# Side-chain chemistry at a minibinder interface with an Achromobacter peptidase domain

A surface that mixes hydrophobic and charged groups poses a double problem: a binder must cover the nonpolar side chains while replacing the water it strips from their polar neighbours. The site considered here, on a peptidase S24/S26A/S26B/S26C domain-containing protein from an unclassified Achromobacter, presents leucine, valine and tyrosine on β-strands amid many charged residues, most of them acidic.

The target sequence, which may represent a single domain, is: MPHSPALLLTAEPIEVRAKLTALSDGSITYRSEDTVSGYLDMCTQHMSVYAIQVDGDGLAPLARNGWYLIVTPDVGPKPGDYALVVRENGDEQVLEYLFSRGGTREFMLLGDRGRVTVKADEDALLTTIAAVVSPSMYKPAAEPKQK

The starting design, an 87-residue minibinder that meets the target mainly through its third helix, is: MATFEFDPSKSFEENKRAIYRIAEAIIADAVRRGASVSEDYRAVLAQLYEQAADPDVSRRSRRDIKILIYEYARILFRAEKELREAA

Backbone model:
Amino acid sequence: MPHSPALLLTAEPIEVRAKLTALSDGSITYRSEDTVSGYLDMCTQHMSVYAIQVDGDGLAPLARNGWYLIVTPDVGPKPGDYALVVRENGDEQVLEYLFSRGGTREFMLLGDRGRVTVKADEDALLTTIAAVVSPSMYKPAAEPKQK
Amino acid sequence: MATFEFDPSKSFEENKRAIYRIAEAIIADAVRRGASVSEDYRAVLAQLYEQAADPDVSRRSRRDIKILIYEYARILFRAEKELREAA
Repeated sequence: MPHSPALLLTAEPIEVRAKLTALSDGSITYRSEDTVSGYLDMCTQHMSVYAIQVDGDGLAPLARNGWYLIVTPDVGPKPGDYALVVRENGDEQVLEYLFSRGGTREFMLLGDRGRVTVKADEDALLTTIAAVVSPSMYKPAAEPKQK
Repeated sequence: MATFEFDPSKSFEENKRAIYRIAEAIIADAVRRGASVSEDYRAVLAQLYEQAADPDVSRRSRRDIKILIYEYARILFRAEKELREAA
């Protein structure tokens, strides 16, 4: 019986869809781009990924200025994973996921600088960081034609 | 009241514009009421999660819906923070 080979997983490039600016305190500002400006030249088995360019060194040592975060919004973090977290209070951060207990979710600030607790009744949206890659993987998209 | 349905026959940008309009309406209502965005925001978010979980949705559409979930929540949580801080 035939089955789908793993080769089908390389059909789609990893689109760069956003940038983020990181501050030294770990907070971020995420900016969604209206069009895909470029791609990462790499294969992945994750079909639901996209890339975010990092602006600044506020995420060091996780990621440097100009590097890319490959994120998977459909996969929750495992202990030790980093994630983009936007909280109901409006905070946006990159945090290390530690564990969940009684509906609360516990995170660590980058650099082990303290705990962040998201309570069971607080909304927070996460997107897991699957990989961090250098700008050497980047390829620009073809420029749109002008009239 | 507020409803959103992802349309796979439309571009990502068209779907994004549609959910941004809903977010803007929710924010405008919250400003008018001096209240939080919480209930209408959650209803639309639940609709998006339900649409992403549909087994007939393509992998590309599921990714796009998940991107929109995150961006939609960002807009509303940022707006909520700004409203709270302006008070």

All structures and binding outcomes here are computational predictions, not measurements. Each design is made from, and compared with, the current lead, meaning the best design up to that point.

## 1. Design K16Q

Lys16, in binder helix 1, hydrogen-bonds to target Ser32 and forms a salt bridge with target Asp34. With K16Q, affinity will probably decrease, and the starting design remains the current lead. Glutamine keeps the hydrogen bond but loses the salt bridge, suggesting that the charge matters. Binder Ile67 also loses contact with target Arg17.

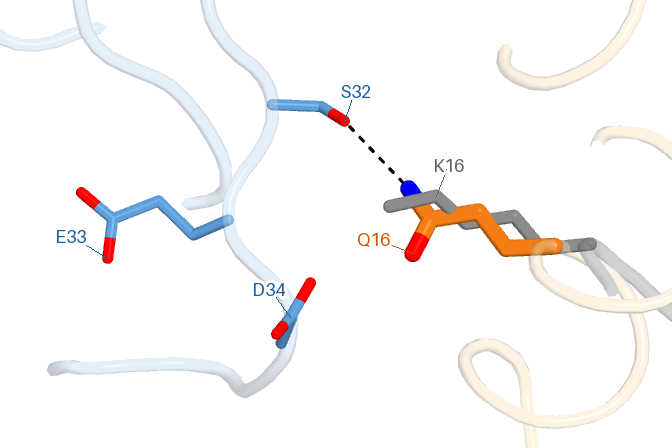
K16Q is shown with the old side chain in gray, the new one in orange, and target Ser32, Glu33 and Asp34 in blue. In every panel, a dashed line is a polar contact in that particular model; only those that persist from model to model count as bonds in the text.

## 2. Design R74Y

Arg74, in binder helix 3, lies against target Tyr30, Val86 and Glu92, hydrogen-bonding to the Tyr30 backbone and pairing with the Glu92 carboxylate. R74Y is flagged for a large predicted loss of affinity and is set aside. No reliable bound arrangement emerges. A rigid, neutral ring presumably cannot reproduce arginine's combination of reach, charge and hydrogen bonding.

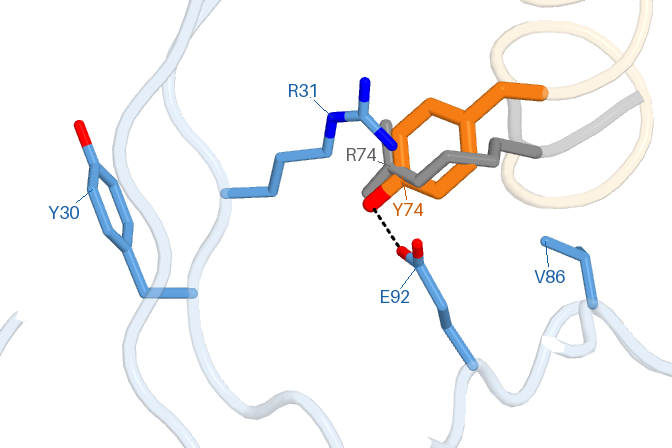
R74Y is shown beside target Tyr30, Arg31, Val86 and Glu92.

## 3. Design R78S

One turn further along helix 3, binder Arg78 also forms a salt bridge with target Glu92. The essential point about R78S is that it greatly weakens the modelled interaction, so arginine stays. The binder can no longer be placed with confidence, perhaps because the short, neutral serine removes attraction to this acidic patch.

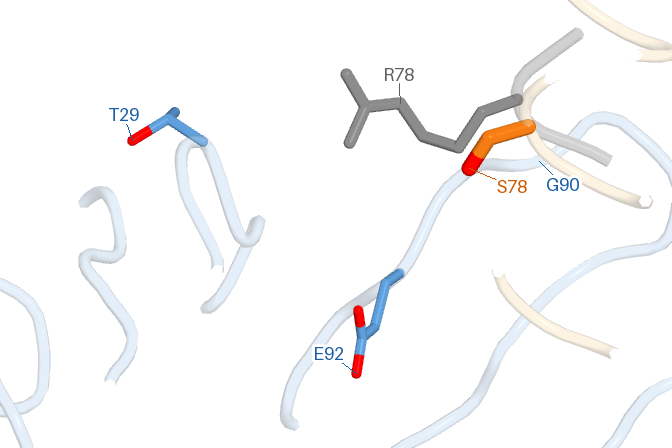
R78S appears with target Thr29, Gly90 and Glu92.

## 4. Design F12Y with R60Q

Binder Phe12, in helix 1, rests on target Arg17, while binder Arg60, in helix 3, sits near that same positive charge and pairs with target Glu15. Predicted affinity for F12Y with R60Q is classed as compromised, and neither is kept. The tyrosine still meets Arg17, but the glutamine only grazes target Glu12. Binder Arg42 and Arg63 also lose their respective salt bridges to target Glu88 and Glu15. Reduced charge pairing is a plausible cause, although the two mutations cannot be separated.

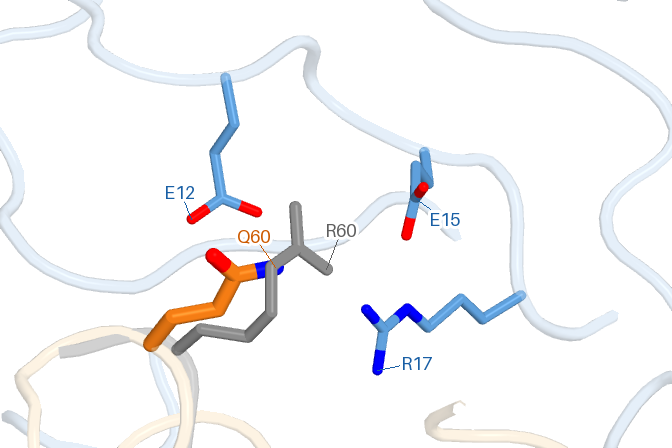
R60Q is drawn with target Glu12, Glu15 and Arg17.

## 5. Design L45P with R62V

Binder Leu45, in helix 2, brushes target Leu125, and binder Arg62, in helix 3, pairs with target Asp74. Consider L45P and R62V together: they are predicted to hurt binding and are dropped. Neither new residue holds a steady contact, and the binder shifts, with its Tyr70 and Glu71 no longer resting on target Tyr30. Proline may distort helix 2, though the lost salt bridge could also contribute.

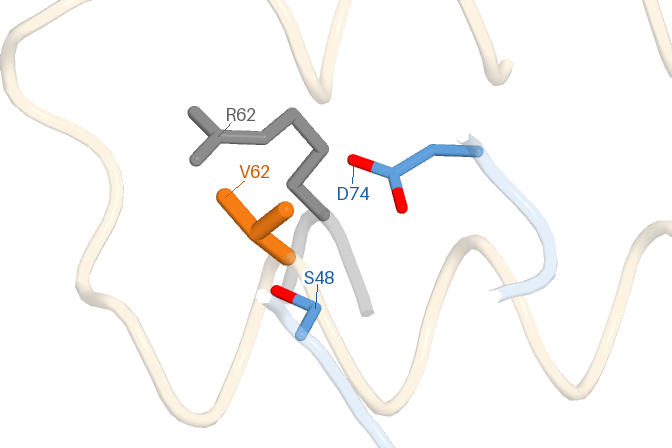
R62V is shown near target Ser48 and Asp74.

## 6. Design E71R

Glu71, midway along binder helix 3, lies against target Tyr30 and Ser32 and hydrogen-bonds to both. The computed change in binding for E71R is a large decrease, so glutamate stays. No dependable complex is obtained. Arginine is longer and donates hydrogen bonds where glutamate accepts them, which probably suits this strand poorly.

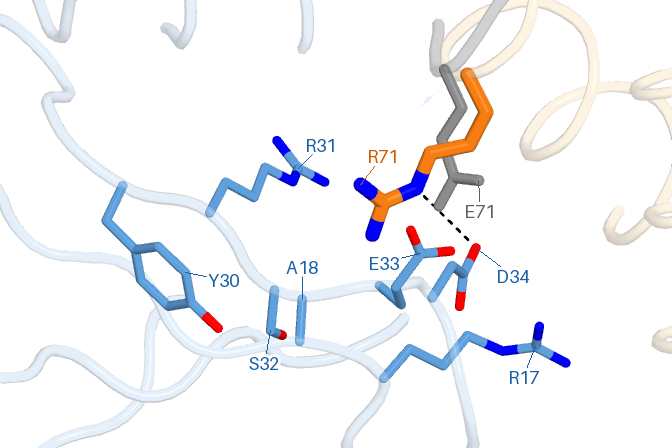
E71R appears among target Arg17, Ala18 and Tyr30 through Asp34.

## 7. Design Y49R

Tyr49, in binder helix 2, leans on target Leu125. In the event of Y49R, affinity will probably increase, and this design becomes the current lead. The arginine forms a salt bridge with target Asp123, which may be worth more than the former ring contact. Elsewhere, binder Arg60 loses both its pairing with target Glu15 and its unfavorable proximity to target Arg17.

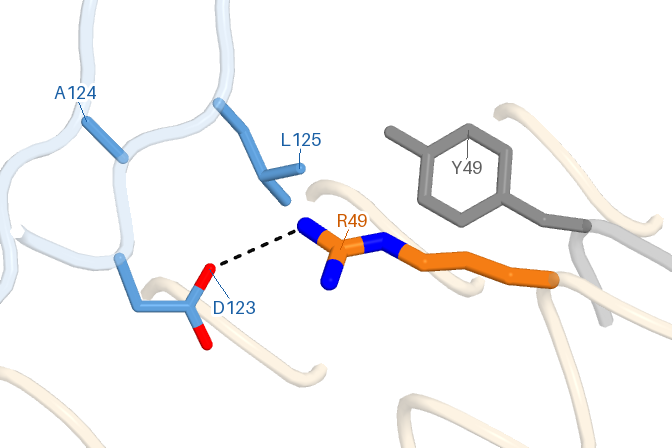
Y49R is shown with target Asp123, Ala124 and Leu125.

## 8. Design Y70H

Tyr70, in binder helix 3, covers target Tyr30, Leu84 and Val86 and hydrogen-bonds to target Glu92. Y70H is flagged for a predicted loss of affinity and is not retained. Histidine instead touches target Leu125 and hydrogen-bonds to target Thr127, while binder Arg74 loses its bond to the Tyr30 backbone. The smaller, more polar ring is probably a poorer cover for this hydrophobic patch.

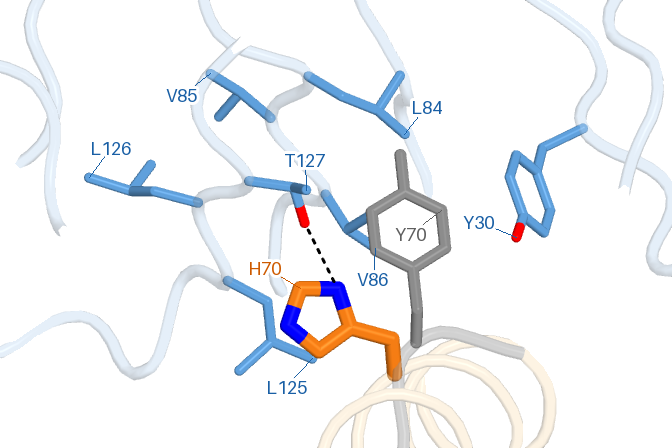
Y70H is drawn with target Tyr30, Leu84 through Val86, and Leu125 through Thr127.

## 9. Design K81R

Lys81, late in binder helix 3, touches target Gly90 and pairs with target Asp91. The main observation on K81R is that it leaves the predicted interaction about the same, so the current lead stands. Arginine preserves both contacts and adds a hydrogen bond to the Gly90 backbone. Either cation appears adequate, and salt bridges regained by binder Arg60 and Arg78 bring no evident benefit.

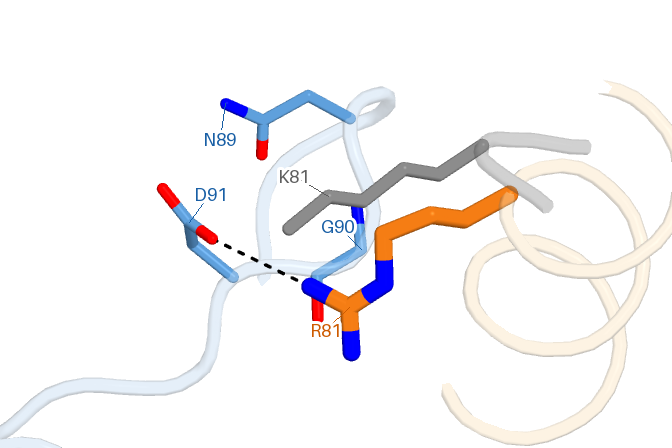
K81R appears beside target Asn89, Gly90 and Asp91.

## 10. Design K16M with E71Q

Binder Lys16 and Glu71 both hydrogen-bond to the side chain and backbone of target Ser32, and they contact target Asp34 and Tyr30, respectively. Expected affinity for K16M with E71Q is classed as severely compromised, and the pair is discarded. Both replacements merely skim the target, and binder Tyr70 and Arg74 lose hold of Tyr30. The polar network around Ser32 may therefore help seat helix 3.

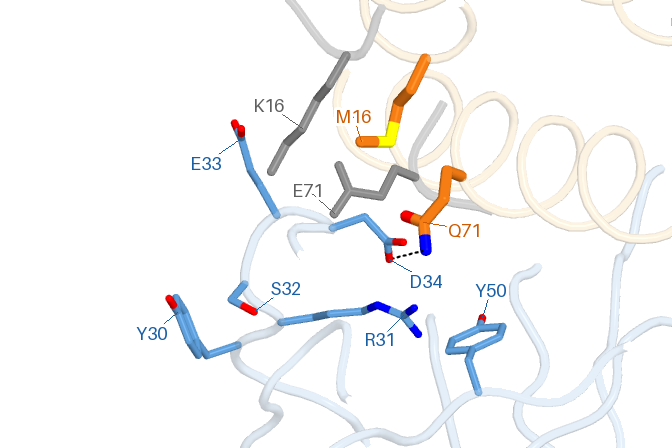
E71Q and K16M are shown with target Tyr30 through Asp34, and Tyr50.

## 11. Design K66Y

Lys66, in binder helix 3, lies on target loop residues Pro73 and Asp74, forming a salt bridge with the latter. Consider K66Y: it is predicted to help binding greatly and gives the new current lead. Tyrosine keeps both loop contacts and reaches target Ser48. Binder Tyr70 now rests on target Glu92, whose salt bridge with binder Arg74 is lost, and binder Arg60 pairs again with target Glu15. The gain could reflect removal of a lysine that is costly to desolvate, rather than the ring itself.

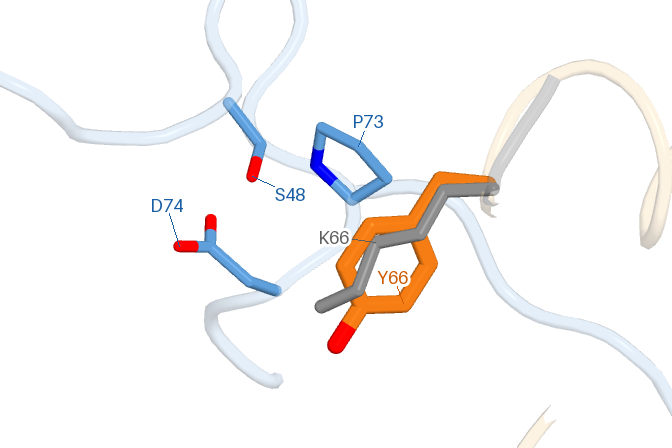
K66Y is drawn against target Ser48, Pro73 and Asp74.

## 12. Design I22L with L45K

Binder Ile22, in helix 1, has no persistent target contact, and binder Leu45 only grazes target Asp123. The computed change in binding for I22L with L45K is an increase, and both enter the current lead. Leu22 still makes no steady contact, and Lys45 just brushes target Ala124 and Leu125, so direct contacts do not explain the result. It may be indirect, since binder Arg59 gains contacts with target Thr10, Glu12 and Gln45.

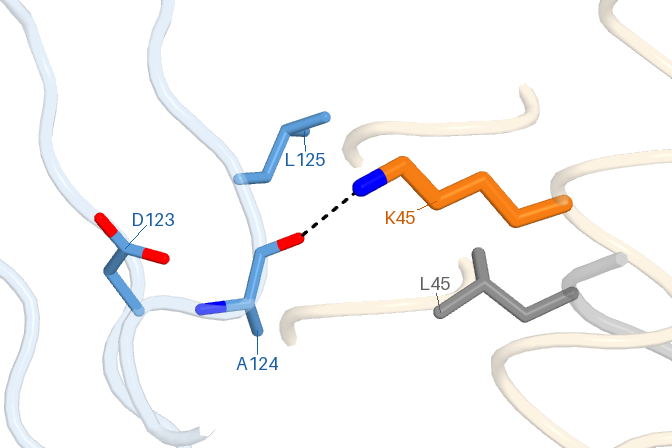
L45K appears near target Asp123, Ala124 and Leu125.

## 13. Design R62M

In the current lead, binder Arg62 rests on target Met47 without a salt bridge. With R62M, affinity will probably stay put, and the mutation is not adopted. Methionine touches target Met47, Ser48 and Asp74, suggesting that a long, neutral side chain serves about as well in this setting.

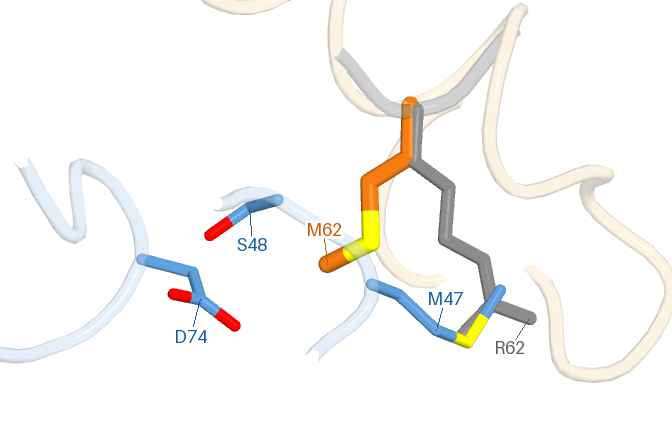
R62M is shown with target Met47, Ser48 and Asp74.

## 14. Design E80A

Glu80, in binder helix 3, makes only glancing contact with target Glu88. E80A is flagged as probably neutral for predicted affinity, leaving the current lead in place. Alanine makes no lasting contact, consistent with a peripheral position that contributes little.

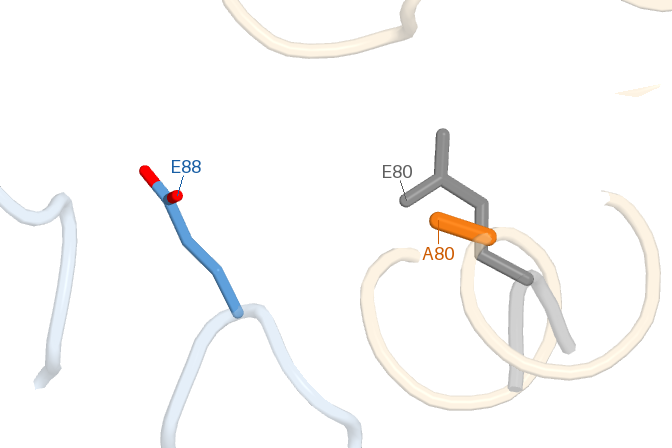
E80A is drawn beside target Glu88.

## 15. Design F12E with K45F

Binder Phe12 now lies over target Ser32 and Asp34, while binder Lys45 skims target Ala124 and Leu125. The essential point about F12E with K45F is that it greatly weakens the modelled interaction, and neither is kept. The new glutamate pairs with target Arg17 but approaches the acidic target Glu15 and Asp34, and the new phenylalanine lies on target Asp123. Binder Lys16 loses its bond to the Ser32 backbone. Charge repulsion and a nonpolar ring against a carboxylate could both contribute.

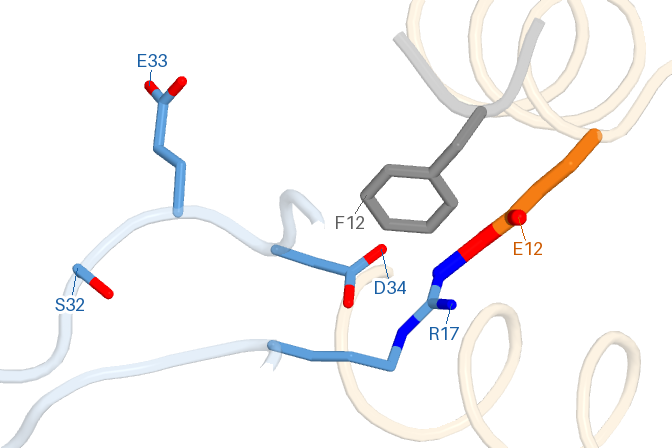
F12E appears with target Arg17, Ser32, Glu33 and Asp34.

## 16. Design K81Q

Binder Lys81 lies along target Asn89 and Gly90 and pairs with target Asp91. Predicted affinity for K81Q is classed as severely compromised, so lysine stays. The binder has no well-defined placement. Since arginine is tolerated here and neutral glutamine is not, positive charge is the likely requirement.

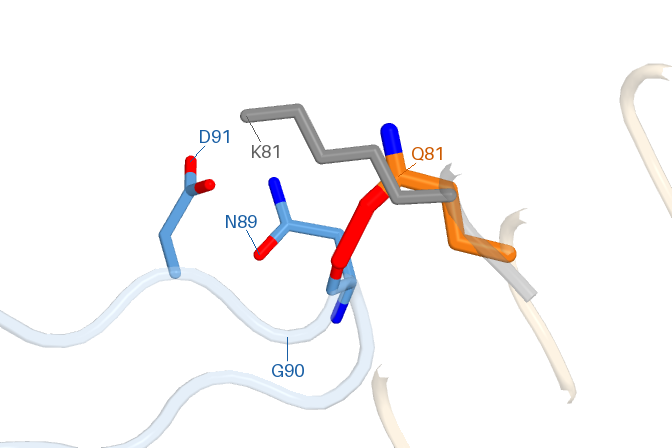
K81Q is shown near target Asn89, Gly90 and Asp91.

## 17. Design Y66L with R74P

Binder Tyr66 covers target Ser48, Pro73 and Asp74, while binder Arg74 touches target Tyr30 and Glu92 and bonds to the Tyr30 backbone. The computed change in binding for Y66L with R74P is a large decrease, and the pair is rejected. Leucine retains the Pro73 and Asp74 contacts, whereas proline meets target Val86 and Glu92 but loses Tyr30. Proline is the likelier cause, given its tendency to break helices and the result for R74Y, but it is not tested alone.

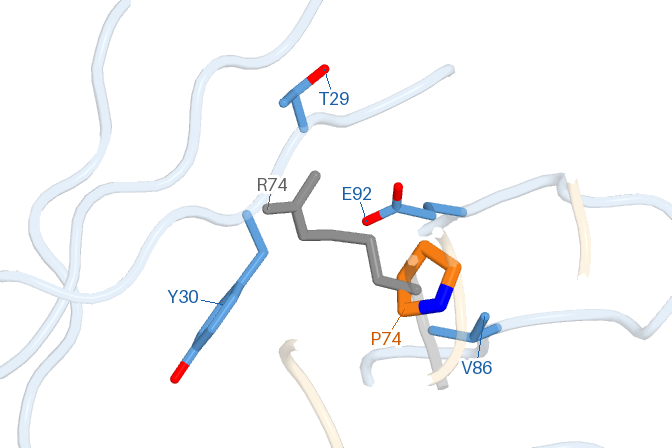
R74P is drawn with target Thr29, Tyr30, Val86 and Glu92.

## 18. Design Y66E

Here binder Tyr66, which spans target Ser48, Pro73 and Asp74, is mutated alone. The computed change in binding for Y66E is essentially none, and tyrosine is retained. Glutamate touches only Pro73, so the ring and its wider contacts appear dispensable. This supports the inference that K66Y helps mainly by removing lysine, although the contacts do not explain why an acid is tolerated near Asp74.

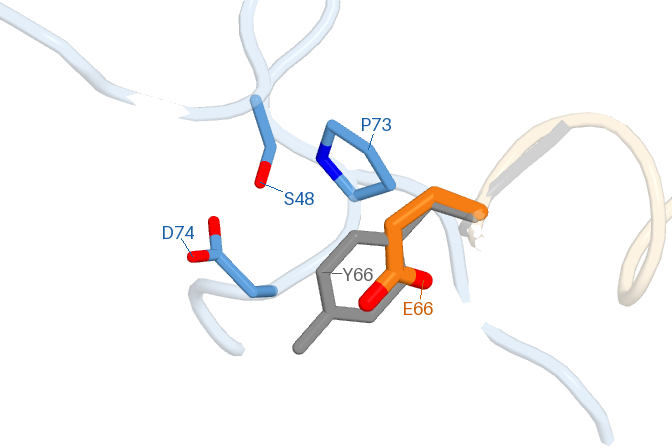
Y66E appears beside target Ser48, Pro73 and Asp74.

## 19. Design R63N with Y70M

Binder Arg63, in helix 3, pairs with target Glu12 and Glu15, touches target Ser48 and lies near target Arg17. Binder Tyr70 spans the hydrophobic patch and hydrogen-bonds to target Glu92. With R63N and Y70M, affinity will probably stay put, and the current lead is unchanged. Asparagine hydrogen-bonds to target Ser48 and the Val49 backbone and touches target Tyr50, while methionine covers target Tyr30, Leu84 and Leu125. Set against Y70H, this suggests that hydrophobicity matters more than aromaticity, although the two mutations may offset each other.

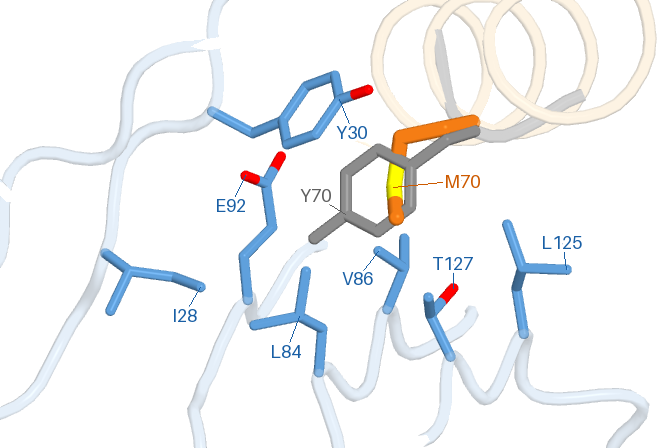
Y70M is shown among target Ile28, Tyr30, Leu84, Val86, Glu92, Leu125 and Thr127.

## The resulting design and the preferences of the site

The best design overall is design 12, which carries I22L, L45K, Y49R and K66Y. It has a confidently modelled interface and is predicted to bind far better than the starting design.

Its sequence is: MATFEFDPSKSFEENKRAIYRLAEAIIADAVRRGASVSEDYRAVKAQLREQAADPDVSRRSRRDIYILIYEYARILFRAEKELREAA

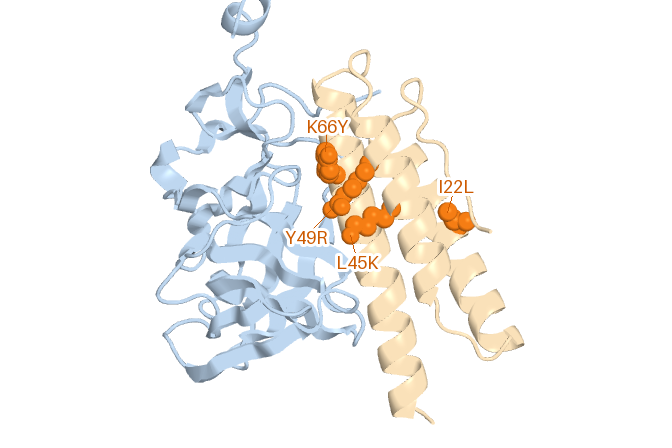
The whole complex shows the target in pale blue and the binder in pale orange, with side chains that differ from the start as orange spheres.

The predictions favor an interface carried by binder helix 3, with a hydrophobic centre held between polar anchors. Binder position 70 suits a large, mostly nonpolar side chain over target Tyr30, Leu84 and Leu125. Beside it, the favored residues are binder Glu71 and Lys16, which converge on target Ser32, with Lys16 also pairing with target Asp34, and binder Arg74, which reaches the backbone of target Tyr30. Position 81 calls for a cation facing target Asp91. Binder Arg78 also appears worth keeping, although its salt bridge is absent from the final model.

At the binder's margins, the predictions favor tyrosine or glutamate over lysine at 66, Leu22 and Lys45 as a pair, and arginine at 49, even though its pairing with target Asp123 does not persist. Positions 62 and 80 tolerate methionine and alanine, respectively. The predictions disfavor neutralizing or reversing the anchor charges, and placing histidine at 70. On the weaker evidence of paired mutations, they also disfavor proline within the helices and an acid at binder position 12 combined with phenylalanine at 45.